# Side-chain chemistry of a minibinder against a Clostridium Se/S carrier-like domain

How does a helical binder cover a surface that is partly oily and partly polar? The site considered here mixes aliphatic side chains and a proline with hydroxyl and backbone groups that need hydrogen-bond partners, and it places an acid near a base. It belongs to a putative Se/S carrier protein-like domain-containing protein from Clostridium. All structures and binding effects described here are computed predictions, and none is measured.

Target sequence: MISVQYYIVTFINTHEAIKAESEAKKVDMKFNVIPTPTQISKSCGISLKVDEENMPKIYELIEADKIVYKNIYYKNENNEIEVIK

Starting binder, 93 residues: EEEEEEEATEEEILREYRELAAFLREHGMDEEYKELKARHEALKKAEDGDGKDRERAREELRRYLRFFRRFRRAVEAMEEEKRAAAEAAALNG

Predicted starting complex, target first:
């Protein structure tokens, strides 16, 4: 396990996750598609892992109504996950 | 020629659907499986409709299949990295 800080963007359903991946690829931002951590409930099981430096691009896509997310979480170095939005 | 491509594509779509559906179930992703299944069911329902409805349902299912193919690869790469890291730690520990 790598103790690396990052953000987790979750979605209501698979459709929104697919759209978000497509939009993120169009702007050439770095991200990973990951299984949603089991600690997170009531979300689609697919999430985006995004490093802090790329989060402004996520916020830009949200502001432009190009992606619709459910929540944004932050995972710290101790594998603790907290909701940000 | 288009008929041959569509028939071969349908067999490939069904094969990939079964593989990805099983993958989702194996990973406990029941809601994602239900959404993929719904796209497959929509294609089945469109079989009695006109060709345009069927083509649209097929393309939507293919979008999901391509996405889940990429997702499966990402999961498998993560799992392989974990196995390699665990093996390296065991050798160094």
């Amino acid at each position: 396990m790598i103790s690396v800080q990052y953000y987790i963007v979750t979605f209501i359903n698979t459709h929104e996750a697919i759209k978000a991946e497509s939009e993120a690829k169009k702007v050439d931002m770095k991200f990973n598609v990951i299984p949603t951590p089991t600690q997170i409930s009531k979300s689609c099981g697919i999430s985006l892992k995004v490093d802090e430096e790329n989060m402004p691009k996520i916020y830009e896509l949200i502001e432009a109504d190009k992606i619709v997310y459910k929540n944004i979480y932050y995972k710290n170095e101790n594998n603790e996950i907290e909701v940000i939005k | 020629e288009e008929e041959e491509e569509e028939e071969a594509t349908e067999e490939e779509i069904l094969r990939e659907y079964r593989e990805l559906a099983a993958f989702l179930r194996e990973h406990g992703m029941d809601e994602e499986y239900k959404e993929l299944k719904a796209r497959h069911e929509a294609l089945k329902k469109a079989e009695d409709g006109d060709g345009k409805d069927r083509e649209r349902a097929r393309e939507e299912l293919r979008r999901y299949l391509r996405f889940f193919r990429r997702f499966r690869r990402a999961v498998e790469a993560m799992e392989e990295e974990k196995r390699a890291a665990a093996e390296a730690a065991a050798l160094n520990g």

On the target, a helix presents Thr14, Ala17, Ile18, Glu21 and Lys25, while Val33, Ile34, Pro35 and Ile46 lie in strands. The binder meets them mainly with its third helix, through Tyr64, Phe67, Phe68, Arg70, Phe71, Val75 and Met78. Its loop residue Met29 and second-helix residues Glu32 and Glu35 reach the region around the target's Thr14 and Gly45.

Each variant is built on, and compared with, the best design so far, called the template.

## E60Q and R70E

Should the binder carry E60Q and R70E, its predicted affinity for the target falls. Both positions lie in the third helix. Glu60 only grazes the target's His15, and Gln60 has no stable contact. Arg70 forms a salt bridge with the target's Glu21 while sitting near the like-charged Lys25. Glu70 reverses this, pairing with Lys25 and facing Glu21. The binder's Glu35 also stops resting against the target's Thr14.

The two charge pairings may be unequal in value, but this variant cannot separate one mutation from the other. Neither is kept.

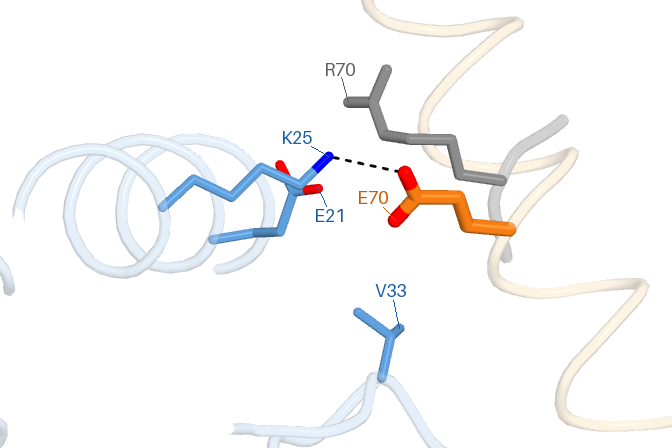
R70E beside the target's Glu21, Lys25 and Val33, with the old side chain gray, the new one orange and target residues blue. Throughout, dashed lines are the polar contacts of just the one model drawn; the text follows the consensus of the predictions, so the two can differ.

## R58M

With R58M, the binder is predicted to bind the target more tightly. Neither arginine nor methionine makes a lasting target contact from this third-helix position, so the contacts do not explain the gain. An indirect effect on the binder's fold or charge is possible. The template now includes Met58.

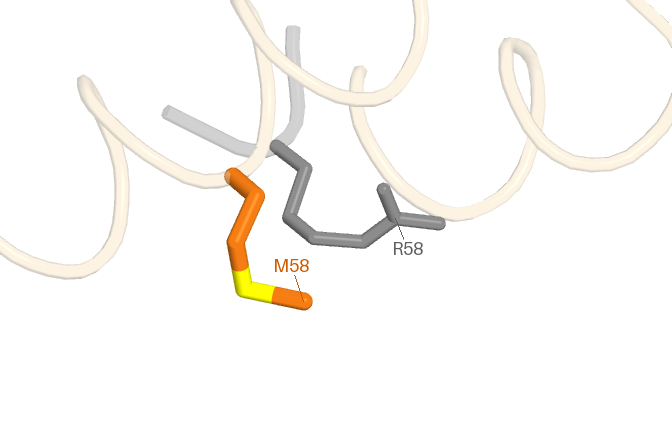
R58M, with no target residue near enough to be drawn.

## Y64Q

What is modeled here is Y64Q, and it appears to impair binding. The binder's Tyr64 spans the target's Thr14 and Ile18, whereas Gln64 reaches only Ile18. Elsewhere, the binder's Glu35 loses its hydrogen bonds to Thr14, and its Arg63 leaves Ile18.

A broad ring can cover side chains on successive helical turns, and a narrow, flexible amide probably cannot replace that surface. Tyr64 stays.

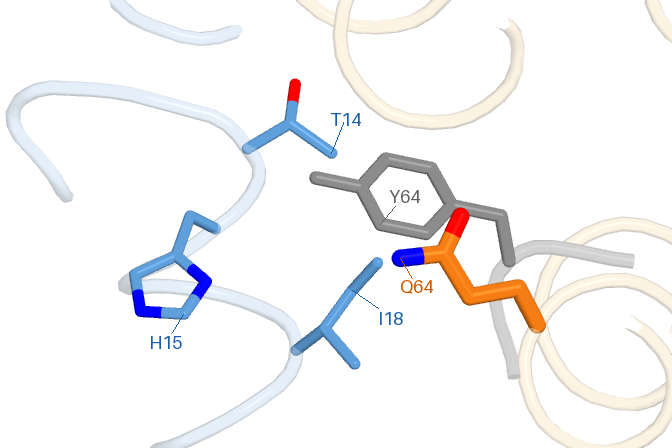
Y64Q with the target's Thr14, His15 and Ile18.

## F67I

The F67I variant has weaker computed binding than the template. The binder's Phe67 sits centrally, touching Thr14, Ala17, Ile18 and Glu21 on the target's helix and Val33 and Ile46 on its strands. Isoleucine no longer reaches Thr14 or Ile46. The binder's Glu35 again loses its hydrogen bonds to Thr14, and its Arg63 comes off Ile18.

New contacts appear: the binder's Arg66 forms a salt bridge with the target's Glu21 and a hydrogen bond with Ser22, and the binder's Arg70 meets the target's Phe31. They evidently do not compensate, which suggests that position 67 needs reach as well as hydrophobicity. The mutation is dropped.

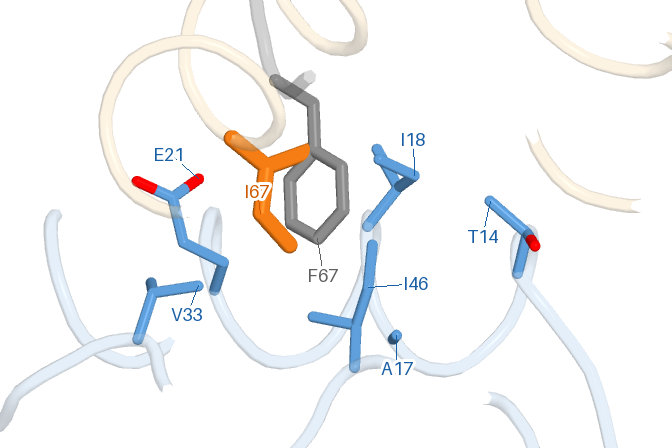
F67I among the target's Thr14, Ala17, Ile18, Glu21, Val33 and Ile46.

## F68Y

Next to the template, the F68Y variant is predicted to bind about equally well. The binder's Phe68 lies against the target's Thr14 and Ile46. Tyrosine preserves this and adds a hydrogen bond to Thr14.

A hydroxyl gives up bonds to water when it enters an interface, so the new bond may simply repay that cost. The template is unchanged.

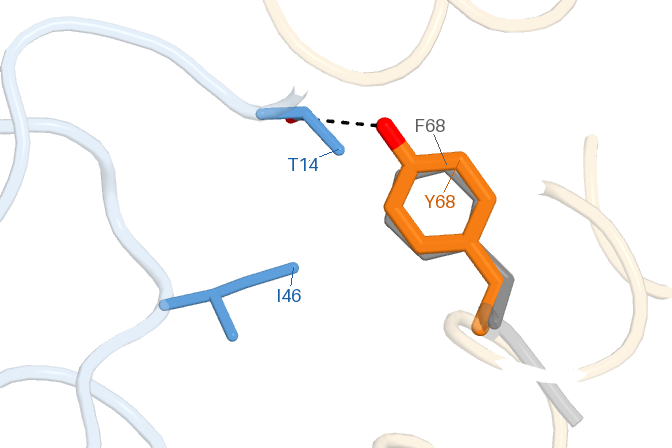
F68Y next to the target's Thr14 and Ile46.

## M29V

Should the binder carry M29V, its predicted affinity falls sharply. In the template, Met29 extends from a binder loop to the target's Cys44 and Gly45. Valine makes no stable contact, and the hydrogen bonds from the binder's Glu35 to the target's Thr14 disappear.

Methionine is long and flexible, while valine is short and branches next to the backbone. Valine probably cannot cross the gap, and it may also reshape the loop. Met29 is retained.

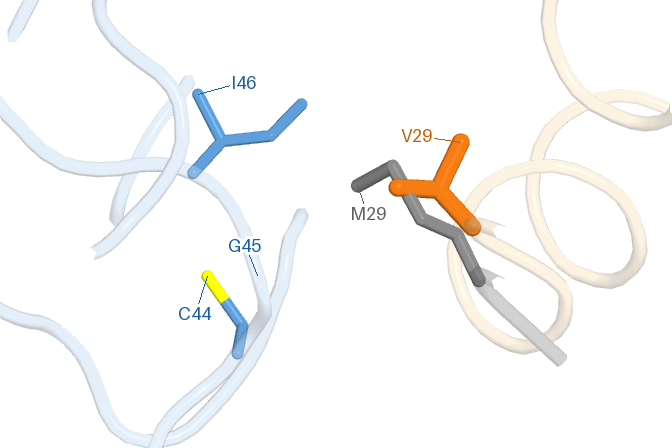
M29V with the target's Cys44, Gly45 and Ile46.

## E32L

With E32L, the modeled binder holds the target much less tightly. Glutamate and leucine both touch the target's Ile46 from this second-helix position. The differences lie elsewhere: the target's Thr14 loses its hydrogen bonds with the binder's Glu35 and its contact with the binder's Tyr64.

A neighboring isoleucine is therefore no guarantee that a hydrophobic replacement will help. Glutamate may suit the exposed backbone nearby, since in the starting design it hydrogen-bonds to the backbone of the target's Gly45. Glu32 stays.

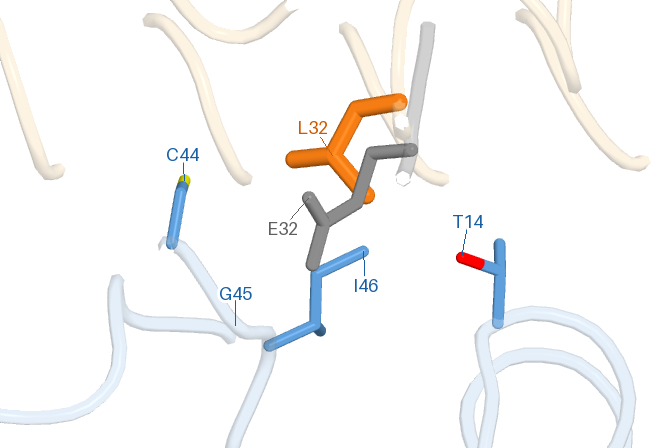
E32L with the target's Thr14, Cys44, Gly45 and Ile46.

## R70E

Modeled on its own, R70E appears to impair binding severely. As before, the binder trades a salt bridge with the target's Glu21 for one with Lys25, and places an acid near Glu21. The binder's Glu32 shifts from the target's Ile46 to Thr14, where it makes a hydrogen bond, while the binder's Glu35 loses its bonds to that threonine.

This isolates the charge reversal and suggests that Glu21 is the more useful partner. The earlier double mutant suffered less, but its template differed, so Gln60 cannot be credited with softening the loss. The template keeps Arg70.

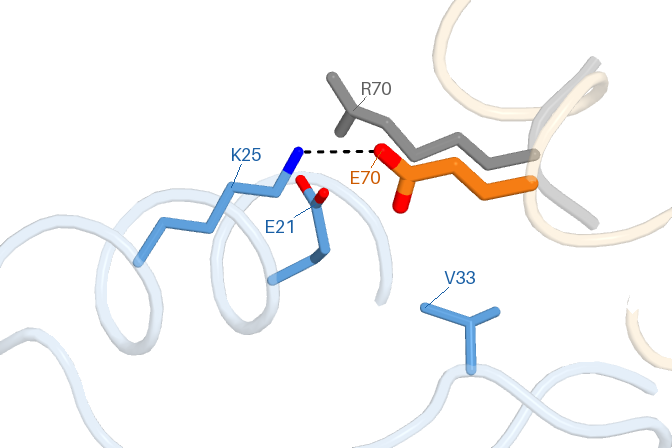
R70E with the target's Glu21, Lys25 and Val33.

## F71Y

For the F71Y variant, predicted binding is far weaker than the template's. The binder's Phe71 nestles against the target's Val33, Ile34, Pro35 and Ile46. With tyrosine, no reliable bound arrangement emerges, so its contacts cannot be described.

The added hydroxyl plausibly finds neither room nor a partner on this nonpolar patch. Compare binder position 68, where the same substitution is tolerated and the target's Thr14 offers a hydrogen bond. Phe71 stays.

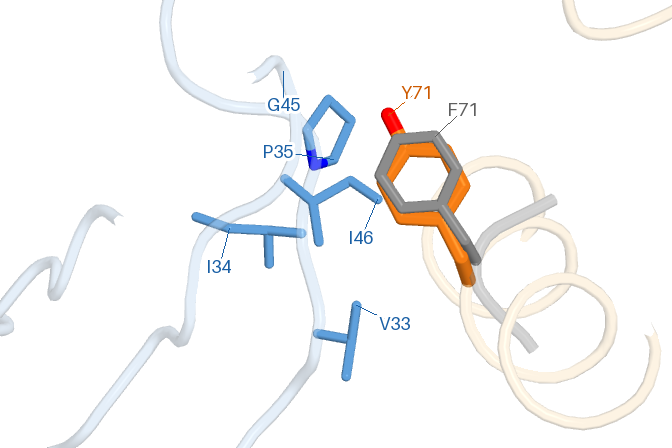
F71Y with the target's Val33, Ile34, Pro35, Gly45 and Ile46.

## F67K

Next to the template, the F67K variant is expected to bind far worse. The binder gives up the ring that bridges the target's helix and strands, and its placement becomes uncertain.

Lysine has length, but it would bring a charge among the target's Ala17, Ile18, Val33 and Ile46, where shedding water is likely to be costly. Together with F67I, this points to a need for a large nonpolar side chain. The template keeps Phe67.

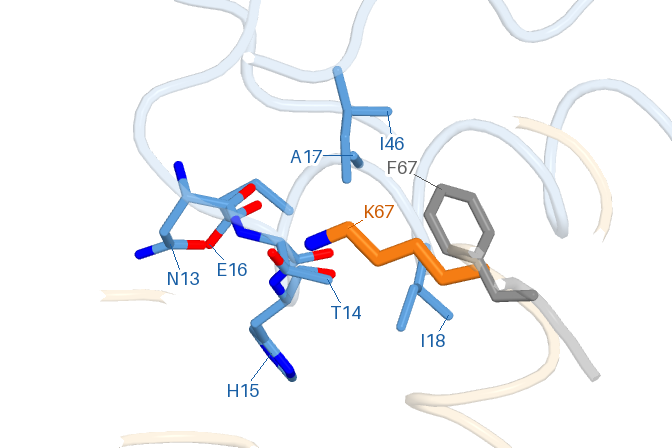
The F67K variant laid onto the earlier design's pose, with the target's Asn13, Thr14, His15, Glu16, Ala17, Ile18 and Ile46.

## A74K

Should the binder carry A74K, its computed affinity drops steeply. Ala74, in the third helix, only brushes the target's Val33, and the lysine variant yields no trustworthy complex.

Light contact need not mean spare room. Alanine may let the helix lie close to the target's strand, where a long, charged side chain would interfere. The mutation is not adopted.

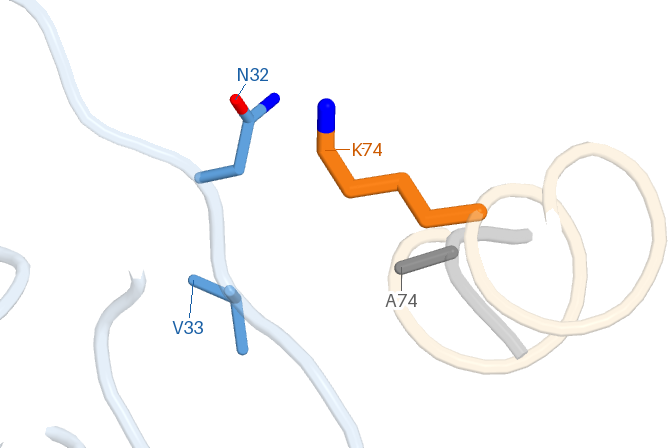
A74K near the target's Asn32 and Val33.

## Y64R

With Y64R, the binder is predicted to bind less tightly. Like glutamine, Arg64 keeps contact with the target's Ile18 but misses Thr14. Once more the binder's Glu35 loses its hydrogen bonds to Thr14, and its Arg63 leaves Ile18.

A neutral and a charged replacement give the same pattern, so the likely cause is the missing ring. Tyr64 remains.

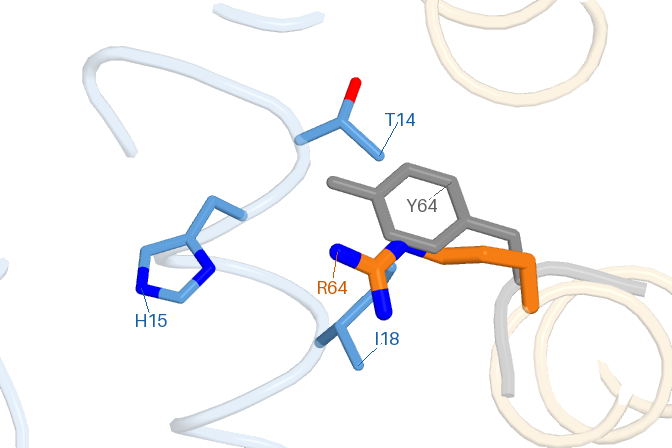
Y64R with the target's Thr14, His15 and Ile18.

## F68L

The mutation modeled here is F68L, and it appears to enhance binding. The binder's Phe68 lies against the target's Thr14 and Ile46, whereas leucine only skims Ile46.

Reduced contact does not itself explain the gain. A smaller side chain may let its neighbors settle better, which would fit the similar performance of the bulkier phenylalanine and tyrosine. Leu68 joins Met58 in the template.

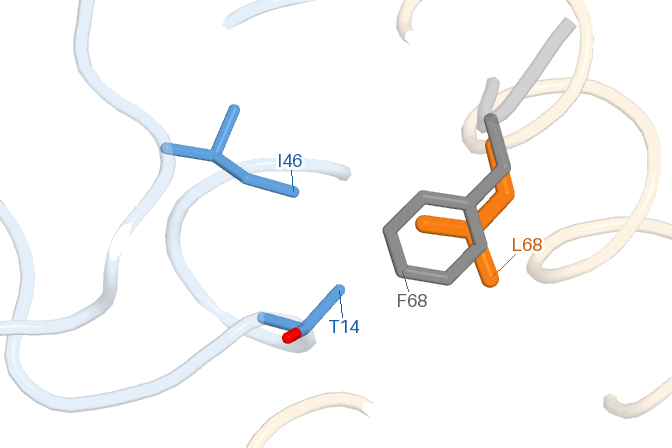
F68L next to the target's Thr14 and Ile46.

## V75W

Predicted binding of the V75W variant is weaker than that of the template. Valine and tryptophan both rest on the target's Pro35 from the binder's third helix, and the large indole finds no additional partner.

The contacts leave the loss unexplained, although the extra bulk may be awkward to accommodate. Val75 stays.

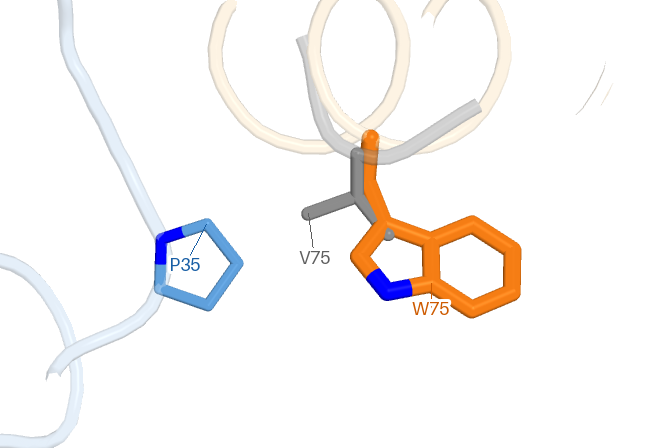
V75W beside the target's Pro35.

## I13M and R70K

Next to the template, the variant with I13M and R70K is predicted to bind better. Binder position 13, in the first helix, has no lasting target contact with either side chain. Lys70, like arginine, forms a salt bridge with the target's Glu21 and remains near Lys25.

The contact pattern is the same, so it does not account for the gain, and neither mutation can be credited alone. Lysine is at least compatible with the idea that position 70 favors a positive charge. Both mutations enter the template.

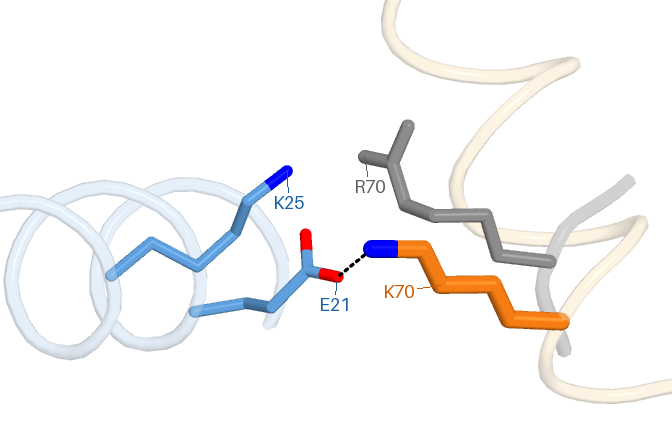
R70K with the target's Glu21 and Lys25.

## R63D

Should the binder carry R63D, its predicted affinity falls greatly. Arg63, in the third helix, leans on the target's Ile18. With aspartate, the binder cannot be placed on the target with confidence.

Arginine's long hydrocarbon stem can cover a nonpolar side chain while its charge stays in water. Aspartate lacks that reach, reverses the charge and is less favorable in a helix, and any of these could contribute. Arg63 is retained.

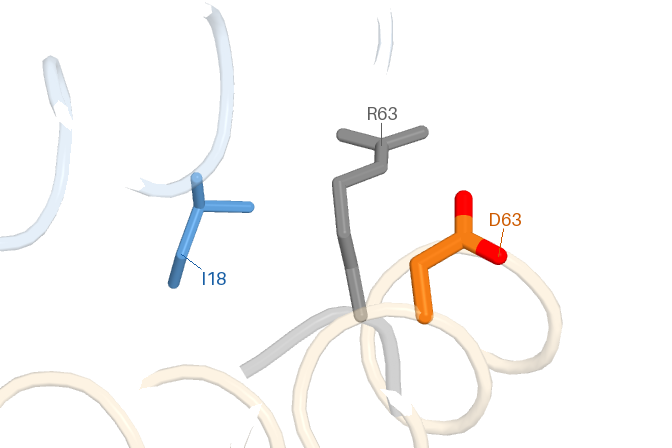
R63D beside the target's Ile18.

## The resulting design

The best design carries I13M, R58M, F68L and R70K. It is predicted to bind far better than the starting binder, and its interface is modeled with confidence.

Final sequence: EEEEEEEATEEEMLREYRELAAFLREHGMDEEYKELKARHEALKKAEDGDGKDRERAMEELRRYLRFLRKFRRAVEAMEEEKRAAAEAAALNG

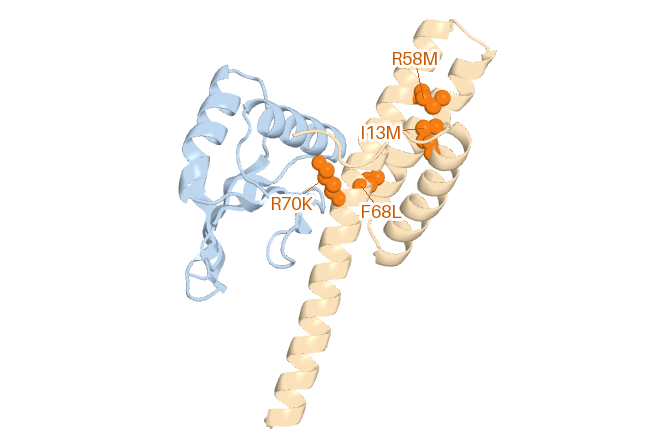
The whole final complex, with the target pale blue, the binder pale orange and side chains that differ from the start as orange spheres.

## What this target wants from a binder

The predictions favor an aromatic center on the binder's third helix. Phe67 bridges the target's helix and strands, Phe71 covers the patch from Val33 to Pro35 along with Ile46, and Tyr64 spans Thr14 and Ile18. Around these rings, they favor modest side chains: leucine at 68, alanine at 74 and valine at 75. The binder's Met78 also touches Pro35, though it is not varied here.

At the edges, the models favor long side chains at binder positions 29 and 63, glutamate at 32, and a positive charge at 70 facing the target's Glu21. The hydrogen bonds from the binder's Glu35 to the target's Thr14 vanish in many weaker variants and seem worth preserving, although their own contribution is not isolated. Methionine at binder position 58 is favored for reasons the contacts do not reveal, and methionine at 13 is supported only together with Lys70.

The changes to avoid, according to these predictions, are removing the ring at binder position 64 or 67, adding a hydroxyl at 71, shortening 29, putting leucine at 32, placing an acid at 63 or 70, and introducing lysine at 74 or tryptophan at 75.